# Reading an Interface One Mutation at a Time: A Minibinder for a DUF2922 Domain-Containing Protein

The target is a DUF2922 domain-containing protein from *Peptostreptococcus*.

Target sequence: MTKEKYLVFYFKNEDKVQTSMTLHRVREDVSEANVKAVMDLMVEKKALIVKGKPIVEAVSARLVDTSIEAMDLIIE

Starting binder sequence (minibinder, 83 residues): EEEEFEFEFENPEAVAELILEKVEGSAGEIVREVAKRMREEGLPDSEVEEIVKAVESGDVKALAKSPGFKAFAKLFLSALVQA

Predicted structure:
């Protein structure tokens, strides 16, 4: 049973306006090379439009561990 | 916060074309895994099968117009980065 995380893509349009897209249920062993390839393809195909302009730059990606949620518990 | 909106896919035909190009390159396996995950998330079998048929036929417009396309595209991209 593999732990599932979520992956946040960060992109910018030509005006340097940043946006993000979240992919859910991503395995922790995801390849950095594959992530970049997918992000580059999304830029090529203009899959996202931010403030009227398509994305032109793949900025970064973050893999977020769902175990981080344990720190958010509030103890009365 | 730097988030503007939670954008989905603003250009669904472009996303469908992206998906079909990748399917031709590698993977009935990716499509099968995504179909499994769609069913796990509760999408009806009819929506899943419609997506699979559109992918197998290579029909960009049918895929982009399918009721489950948004869910399929997100799960496909998730599976693709993991391939």
């Amino acid at each position: 049973m593999t732990k599932e995380k979520y992956l946040v893509f960060y992109f910018k349009n030509e005006d340097k306006v940043q946006t993000s897209m979240t992919l859910h249920r991503v395995r922790e062993d995801v390849s950095e090379a594959n992530v970049k390839a997918v992000m580059d393809l999304m830029v090529e195909k203009k899959a996202l439009i931010v403030k009227g302009k398509p994305i032109v730059e793949a900025v970064s990606a973050r893999l977020v561990d769902t175990s981080i949620e344990a720190m958010d518990l509030i103890i009365e | 916060e730097e988030e503007e909106f939670e954008f989905e896919f603003e250009n669904p035909e472009a996303v469908a074309e992206l998906i079909l190009e990748k399917v031709e390159g590698s993977a009935g396996e990716i499509v099968r895994e995504v179909a499994k995950r769609m069913r796990e998330e509760g999408l009806p079998d009819s929506e899943v099968e419609e997506i699979v048929k559109a992918v197998e036929s290579g029909d960009v417009k049918a895929l982009a117009k399918s009721p489950g396309f948004k869910a399929f595209a997100k799960l496909f991209l998730s599976a693709l980065v993991q391939a």

Every structure and every outcome below is a prediction model's reading of the interface, not a laboratory measurement.

## 1. Asn11 to Glu and Val81 to Ala

In the starting design, binder Asn11, in a loop, grazed the target's Lys45, Lys46 and Ala47. Val81, in the binder's last helix, nestled against the target's Val30, Val35 and Val38, and its backbone hydrogen-bonded to Asn34.

The variant was predicted to bind more weakly, so the starting design remained the best. The model could not place the new side chains reliably, so their contacts cannot be read. Alanine offers less nonpolar surface than valine to a valine-rich patch, which may have mattered, but Glu11 could equally have contributed.

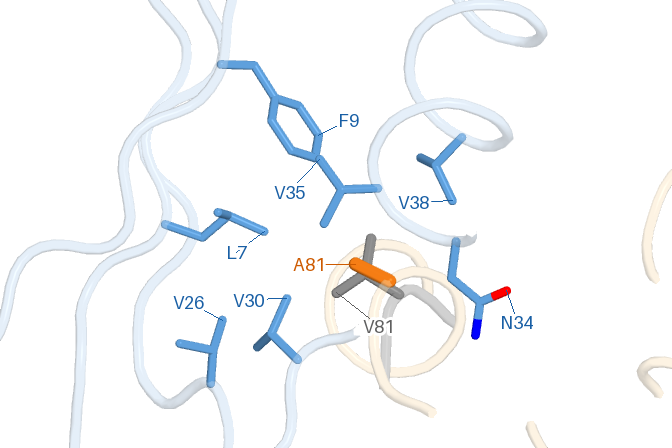
Close-up of Val81 to Ala, with the old side chain in gray, the new one in orange and the target's Leu7, Phe9, Val26, Val30, Asn34, Val35 and Val38 in blue. Each close-up shows one of several predicted models, with close polar atoms joined by dashes; the text counts only contacts that most of the models share.

## 2. Glu29 to Gly and Ala83 to Pro

Binder Glu29, in helix 2, had no lasting contact with the target. Ala83, the final residue, only brushed the target's Asn34.

This variant was predicted to bind more tightly, and both mutations were carried forward. Pro83 now rested against the target's Asp29, while Gly29 still touched nothing. Nearby, the backbone of Val81 bonded to that of Ser31, and the backbone of Gln82 to Asn34. Proline's larger nonpolar surface may have helped the tail settle, though the two mutations were not separated.

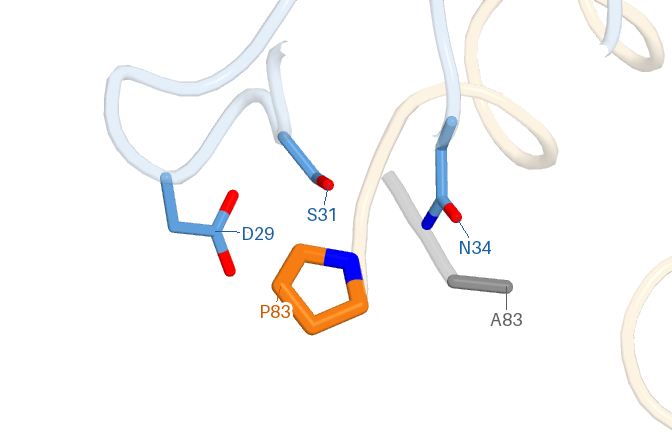
Close-up of Ala83 to Pro, with the target's Asp29, Ser31 and Asn34.

## 3. Glu17 to Asp and Val81 to Met

Binder Glu17, in helix 1, formed a salt bridge with the target's Lys45. Val81 lay against Leu7, Val30, Val35 and Val38, with its backbone bonded to that of Ser31.

The variant was predicted to bind more weakly and was set aside. Asp17 kept the salt bridge, and Met81 kept all of valine's contacts while adding Phe9 and Asn34. Elsewhere, Glu40 lost its salt bridge with the target's Arg25, and Leu77 its contact with Leu23. The extra contacts at position 81 therefore do not explain the result; methionine's greater length may simply suit the site less well.

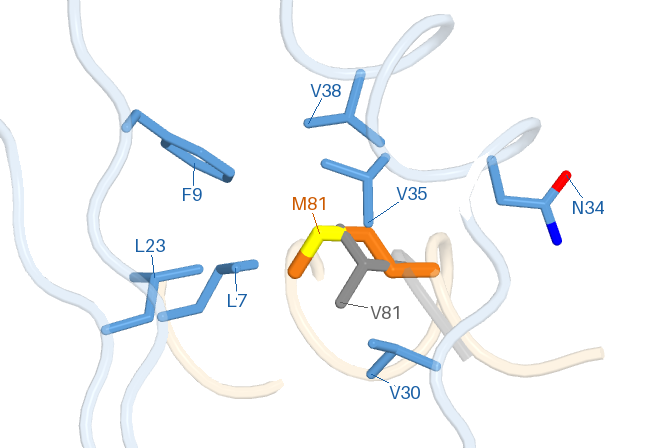
Close-up of Val81 to Met, with the target's Leu7, Phe9, Leu23, Val30, Asn34, Val35 and Val38.

## 4. Glu8 to Arg and Glu41 to Asp

Binder Glu8, in a loop, just reached the target's Leu48. Glu41, in helix 2, held a salt bridge with Arg25.

Predicted binding was about the same, and the best design so far stayed in place. Arg8 made only fleeting contact with Leu48 and Ile49. Asp41 preserved the salt bridge, as its matching negative charge would suggest. Salt bridges from Glu17 to Lys45 and from Glu40 to Arg25 disappeared, as did Phe9's contact with Met21, yet the overall prediction hardly moved.

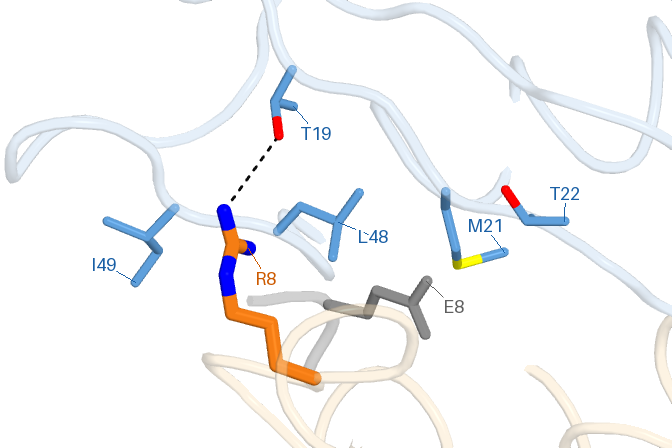
Close-up of Glu8 to Arg, with the target's Thr19, Met21, Thr22, Leu48 and Ile49.

## 5. Phe9 to Tyr and Glu41 to Arg

Binder Phe9, in a loop, covered the target's Met21 and Leu48. Glu41 was again the salt-bridge partner of Arg25.

The computed outcome was essentially level, so neither mutation was kept. Tyr9 shifted to Ile49, touching its side chain and pairing backbone to backbone, and Asn11 gained a similar backbone bond with Ala47. Against that, Arg41 put a like charge near the target's Arg25, and Glu40 lost its salt bridge there. Gains in the loop may have offset the poorer charge match.

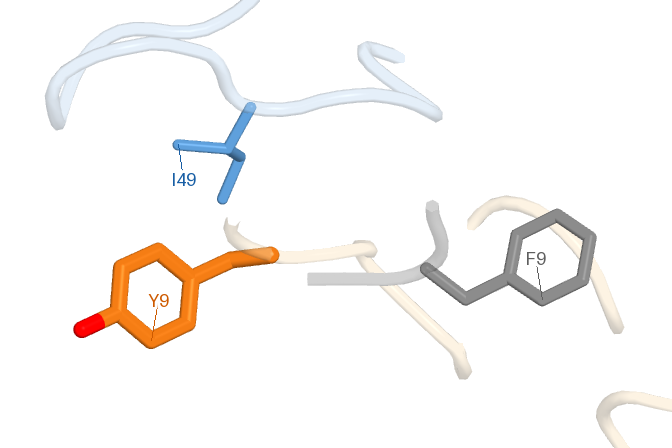
Close-up of Phe9 to Tyr, the old binder laid onto the new pose, with the target's Ile49.

## 6. Glu10 to Ile and Gln82 to Phe

Binder Glu10, in a loop, leaned on the target's Ile49. Gln82, near the tail, lay against Arg27 while its backbone bonded to Asn34.

The variant was predicted to bind far more weakly, leaving the best design so far unchanged. Neither new side chain could be placed dependably. Phenylalanine gives up glutamine's polar group beside charged Arg27, a possible cost, but the part played by Ile10 is unknown.

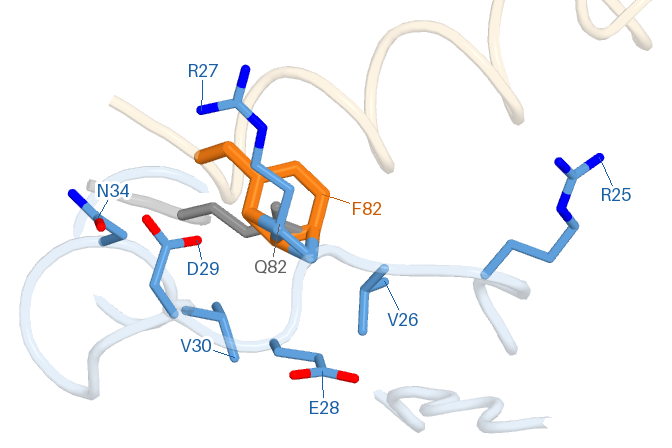
Close-up of Gln82 to Phe, with the target's Arg25, Val26, Arg27, Glu28, Asp29, Val30 and Asn34.

## 7. Leu77 to Lys and Leu80 to Phe

Both leucines sit in the binder's last helix. Leu77 was set against the target's Leu23, and Leu80 against Val38.

Predicted binding became far weaker, and neither mutation was retained. With no trustworthy placement, the new contacts are unknown. Lysine's charge is a poor match for Leu23, and phenylalanine is bulkier than the leucine it replaced at position 80; either could have been responsible.

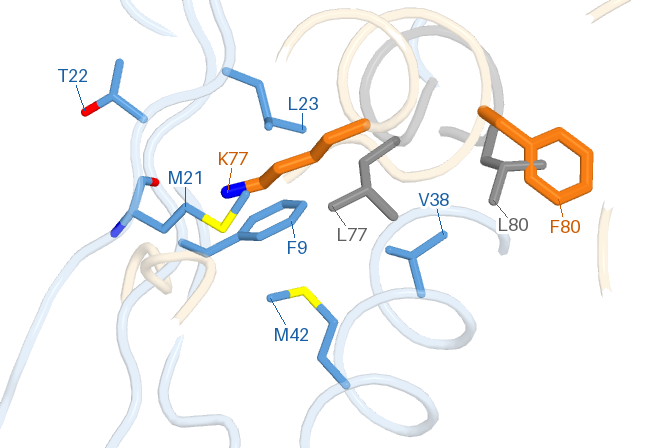
Close-up of Leu77 to Lys and Leu80 to Phe, the variant laid onto the earlier design's pose, with the target's Phe9, Met21, Thr22, Leu23, Val38 and Met42.

## 8. Glu10 to Phe and Arg37 to Met

Binder Glu10 still rested on the target's Ile49. Arg37, in helix 2, stood close to Arg25, a residue of the same charge.

This variant was predicted to bind more tightly and became the best design so far. Phe10 covered Met21, and Met37 lay along Arg25. The backbones of Phe9 and Asn11 now paired with those of Ile49 and Ala47, and Leu75 reached Arg25. A nonpolar ring over Met21 and the removal of a like charge are both plausible benefits, but they arrived together.

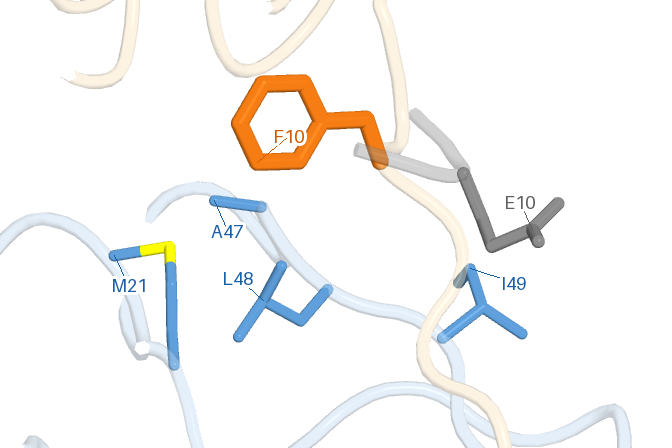
Close-up of Glu10 to Phe, with the target's Met21, Ala47, Leu48 and Ile49.

## 9. Glu4 to Ser, Asn11 to Gly, Lys22 to Leu and Met37 to Asp

Binder Glu4 skimmed the target's Gln18 and Thr19. Asn11's side chain bonded to the backbone of Lys46 and touched Ala47, with a backbone pairing there too. Lys22, in helix 1, lay against Leu41, and Met37 against Arg25.

The variant was predicted to bind far more weakly, so all four mutations were dropped. None of the new residues had a dependable position. Glycine has no side chain with which to replace Asn11's hydrogen bond, one likely loss among four changes that cannot be told apart.

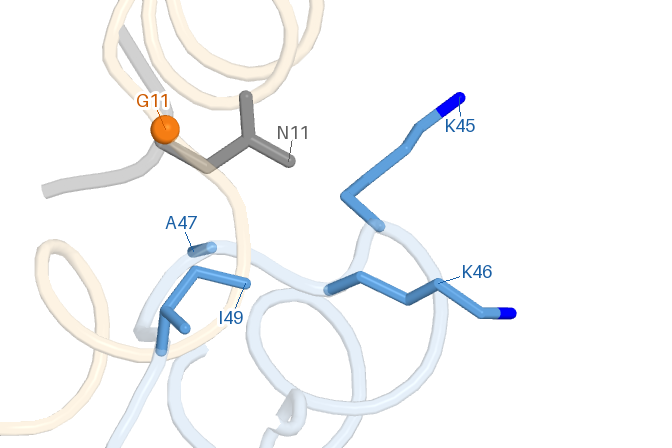
Close-up of Asn11 to Gly, the variant laid onto the earlier design's pose, with the target's Lys45, Lys46, Ala47 and Ile49.

## 10. Leu75 to Gln and Val81 to Ser

Binder Leu75, in the last helix, covered parts of the target's His24 and Arg25. Val81 filled its place among Leu7, Val30, Val35 and Val38, its backbone joined to that of Ser31.

Weaker binding was predicted, and the best design so far stood. Ser81 kept the backbone bond but, of the four nonpolar neighbors, only Val35. Gln75 merely grazed Arg25, and Met37 lost its contact there. Small, polar serine probably serves this nonpolar patch poorly, although Gln75 may share the blame.

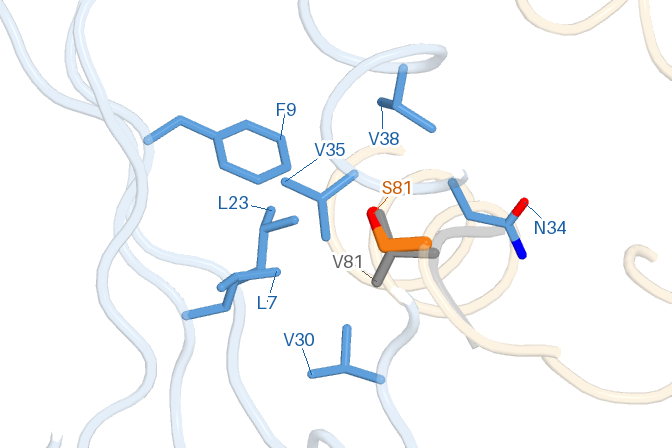
Close-up of Val81 to Ser, with the target's Leu7, Phe9, Leu23, Val30, Asn34, Val35 and Val38.

## 11. Glu6 to Val, Phe7 to Glu, Val81 to Arg and Gln82 to Tyr

Binder Glu6, in a loop, touched the target's Val50 and Lys51, its backbone bonded to Thr19; neighboring Phe7 only skirted Thr19. Val81 held the same nonpolar patch and its backbone bond to Ser31. Gln82's side chain bonded to Arg27 and to the backbones of Arg25 and Arg27, while its own backbone bonded to Asn34.

The variant was predicted to bind far more weakly and was not adopted. Val6 and Glu7 made no lasting contact, Arg81 barely met Arg27, and Tyr82 moved onto Asn34 and Val38. Pro83 also let go of Asp29. A charged arginine is an unlikely substitute for valine in a nonpolar patch, but four mutations share this result.

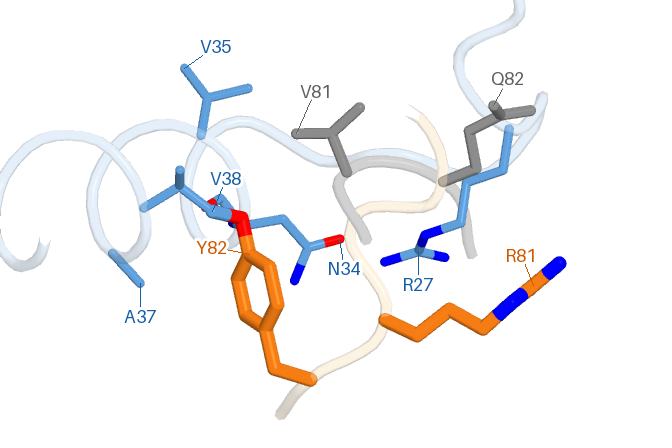
Close-up of Val81 to Arg and Gln82 to Tyr, the old binder laid onto the new pose, with the target's Arg27, Asn34, Val35, Ala37 and Val38.

## 12. Phe10 to Arg and Glu17 to Arg

Binder Phe10 covered the target's Met21. Glu17 now had only a passing contact with Lys45.

Predicted binding weakened, and both mutations were left behind. Arg10 turned to Ile49, and Arg17 touched nothing steadily. The backbone bond from Phe9 to Ile49 vanished, along with Asn11's hydrogen bonds to Lys46 and Ala47. A charged side chain is a poor stand-in for an aromatic ring over Met21, which may be part of the cause.

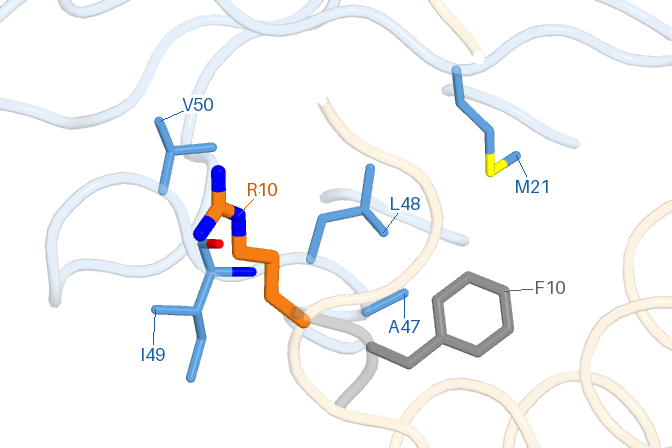
Close-up of Phe10 to Arg, with the target's Met21, Ala47, Leu48, Ile49 and Val50.

## 13. Phe10 to Leu and Glu21 to Arg

Binder Phe10 again sat over the target's Met21. Glu21, in helix 1, formed a salt bridge with Lys45.

The variant was predicted to bind far more weakly, and the best design so far was unchanged. Leu10 settled on Lys46 and Ile49 and gained a backbone bond with Ala47, while Phe7 took up contact with Met21. Arg21 brought a positive charge close to Lys45. Exchanging attraction for repulsion there is a likely cost, though the loss of the ring at position 10 cannot be excluded.

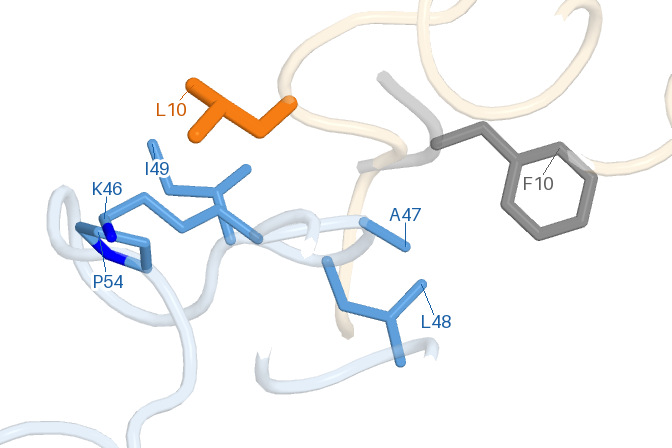
Close-up of Phe10 to Leu, the old binder laid onto the new pose, with the target's Lys46, Ala47, Leu48, Ile49 and Pro54.

## 14. Glu4 to Phe, Leu77 to Ile, Leu80 to Asn and Gln82 to Glu

Binder Glu4 had slight contact with the target's Gln18 and Thr19. Leu77 rested on Met21 and Leu23, and Leu80 on Val38. Gln82 had its side-chain bonds to Arg27 and to the backbones of Arg25 and Arg27, plus the backbone bond to Asn34.

Much weaker binding was predicted, and none of the four was kept. The model gave no clear placement for the new residues. Polar asparagine suits Val38 less than leucine does, but this variant cannot show which mutation mattered most.

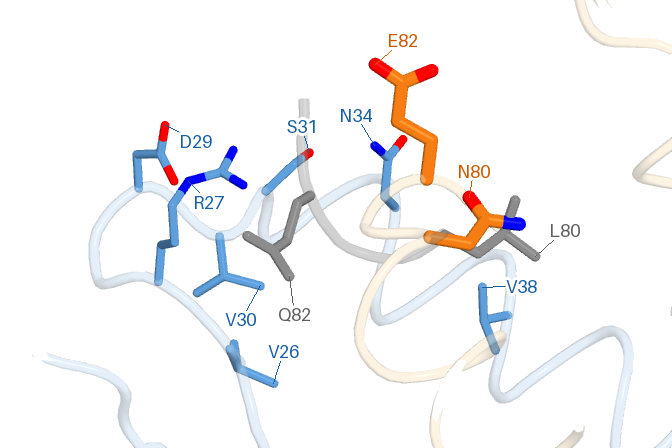
Close-up of Leu80 to Asn and Gln82 to Glu, the variant laid onto the earlier design's pose, with the target's Val26, Arg27, Asp29, Val30, Ser31, Asn34 and Val38.

## 15. Glu3 to Val and Val15 to Met

Binder Glu3, near the start of the chain, had no lasting contact with the target. Val15, in helix 1, lay against Ala47.

This variant was predicted to bind more tightly, and both mutations were carried forward. Met15 stayed on Ala47, Val3 remained without contact, and Asn11 added Ile49. Gln82 lost its side-chain bonds to Arg27 and to the backbone of Arg25. Methionine's larger nonpolar surface may suit Ala47, but the contacts explain the gain only in part.

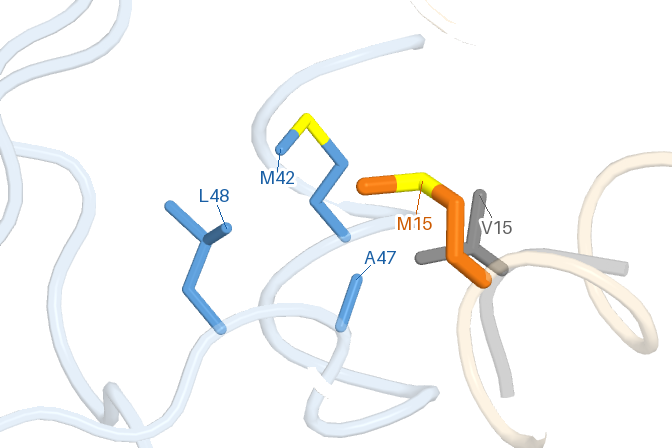
Close-up of Val15 to Met, with the target's Met42, Ala47 and Leu48.

## 16. Phe7 to His and Leu80 to Glu

Binder Phe7 made glancing contact with the target's Thr19 and Ser20. Leu80 rested on Val38.

The variant was predicted to bind far more weakly and went no further. His7 touched nothing steadily, and Glu80 just brushed Asn34 and Val38. Lys74 lost Leu23, and Leu75 lost Arg25. A negative charge facing nonpolar Val38 is a probable contributor, with the effect of His7 unresolved.

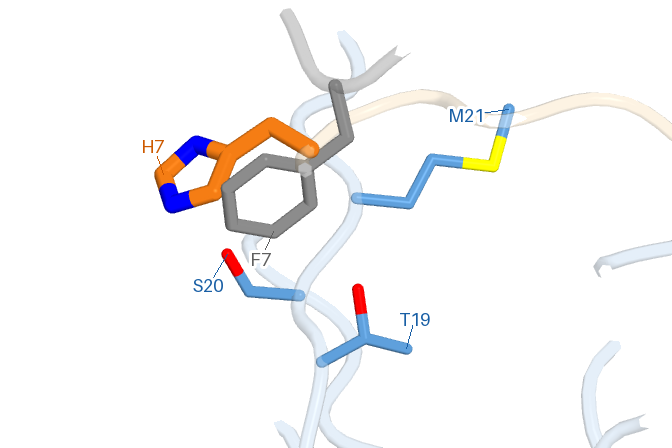
Close-up of Phe7 to His, with the target's Thr19, Ser20 and Met21.

## 17. Glu1 to Ser, Phe7 to Glu, Phe9 to Arg and Asn11 to Gln

Binder Glu1 had no steady contact, and Phe7 only brushed the target's Thr19 and Ser20. Phe9 lay on Ile49 and Val50, its backbone paired with that of Ile49. Asn11 touched Ala47 and Ile49, with a side-chain bond to the backbone of Lys46 and a backbone bond to Ala47.

The variant was predicted to bind more tightly, and all four mutations were carried forward. Arg9 kept every contact of Phe9 and added a hydrogen bond to Thr19. Gln11 lost the bond to Lys46 but gained Leu48. Ser1 and Glu7 had no steady contact. Arginine's mix of long side chain and polar end may suit this strand edge, though no single mutation can claim the gain.

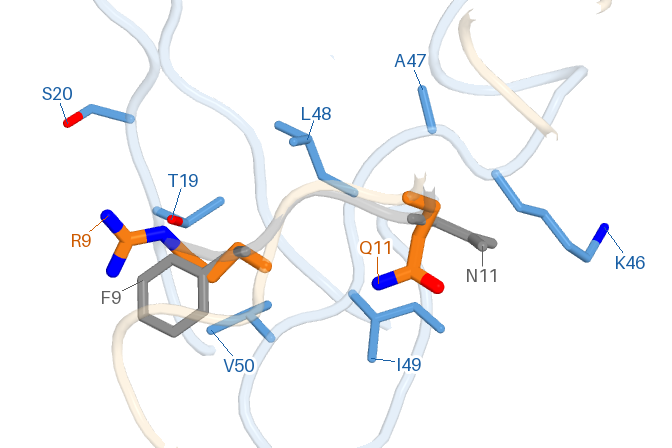
Close-up of Phe9 to Arg and Asn11 to Gln, with the target's Thr19, Ser20, Lys46, Ala47, Leu48, Ile49 and Val50.

## 18. Phe10 to Gln and Gln82 to His

Binder Phe10 covered the target's Met21. Gln82 lay against Arg27 and bonded to it, with its backbone bonded to Asn34.

Weaker binding was predicted, so the best design so far held. Gln10 only skimmed Met21, Ala47 and Leu48. His82 touched more of the target than before, including Val26, Asp29 and Val30, and bonded to the backbone of Arg27. The loss may therefore lie more at position 10, where a polar side chain replaced a nonpolar ring, but that remains an inference.

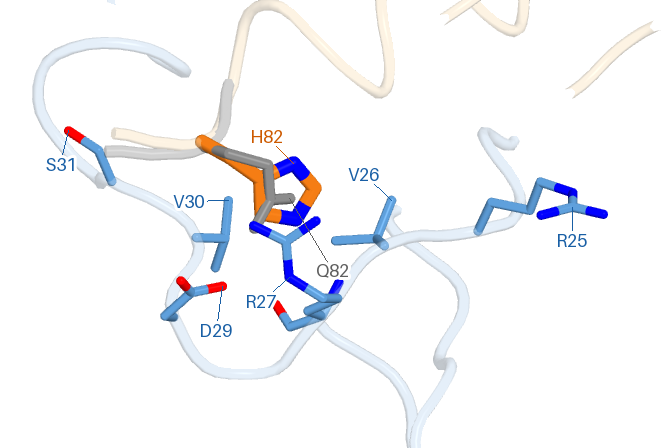
Close-up of Gln82 to His, with the target's Arg25, Val26, Arg27, Asp29, Val30 and Ser31.

## 19. Glu6 to Asp and Met37 to Leu

Binder Glu6 had marginal contact with the target's Lys51. Met37 lay along Arg25.

Predicted binding was much the same, and the two mutations were not carried forward. Asp6 no longer reached the target, while Leu37 kept the contact with Arg25. Methionine and leucine are both nonpolar and similar in size, which fits the lack of change.

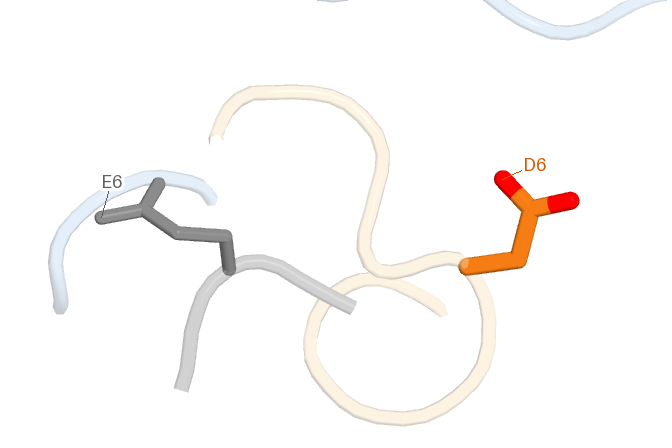
Close-up of Glu6 to Asp, the old binder laid onto the new pose, with no target residue close enough to be drawn.

## The best design overall

The best design was the variant carrying Ser1, Glu7, Arg9 and Gln11 on top of the earlier gains. It was predicted to bind far more tightly than the starting design.

Final binder sequence: SEVEFEEERFQPEAMAELILEKVEGSAGGIVREVAKMMREEGLPDSEVEEIVKAVESGDVKALAKSPGFKAFAKLFLSALVQP

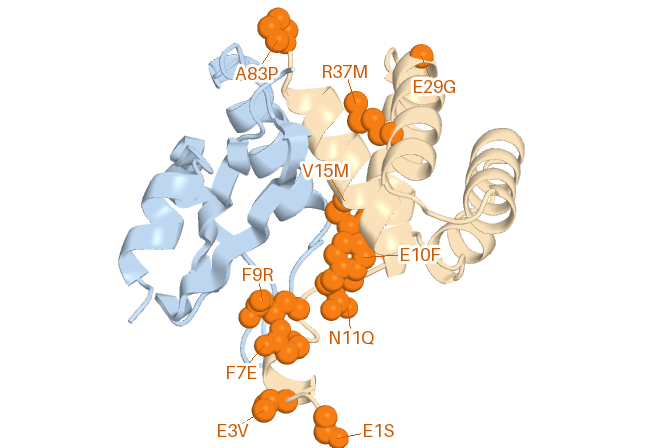
The whole final complex, with the target in pale blue, the binder in pale orange and the side chains that differ from the start shown as orange spheres.

## What this target wants from a binder

The predictions favor a nonpolar face on the binder's last helix. Val81 belongs among the target's Leu7, Val30, Val35 and Val38: alanine, methionine, serine and arginine all appeared in weaker variants. Leu77, over Met21 and Leu23, and Leu80, over Val38, also look best left alone, since every variant that changed them was predicted to be far weaker. Each of these changes had company, so the pattern is suggestive rather than proven.

In the loop, position 10 favors phenylalanine over Met21; arginine, leucine and glutamine there all came with losses. Arg9 and Gln11 suit the stretch from Ala47 to Val50, where backbone pairing recurs.

Charge matters around the target's Lys45 and Arg25. Glu21 facing Lys45 is worth keeping, and a positive charge there is best avoided. Near Arg25, nonpolar Met37 or Leu37 served about equally well. Position 41 appears forgiving, as its changes left the prediction level.

At the tail, Gln82 is the safest choice beside Arg27 and Asn34, because phenylalanine, tyrosine, glutamate and histidine all featured in weaker variants. Pro83 against Asp29 came with a gain. Contact counts alone are a poor guide: Met81 and His82 both touched more of the target, in variants predicted to bind less well.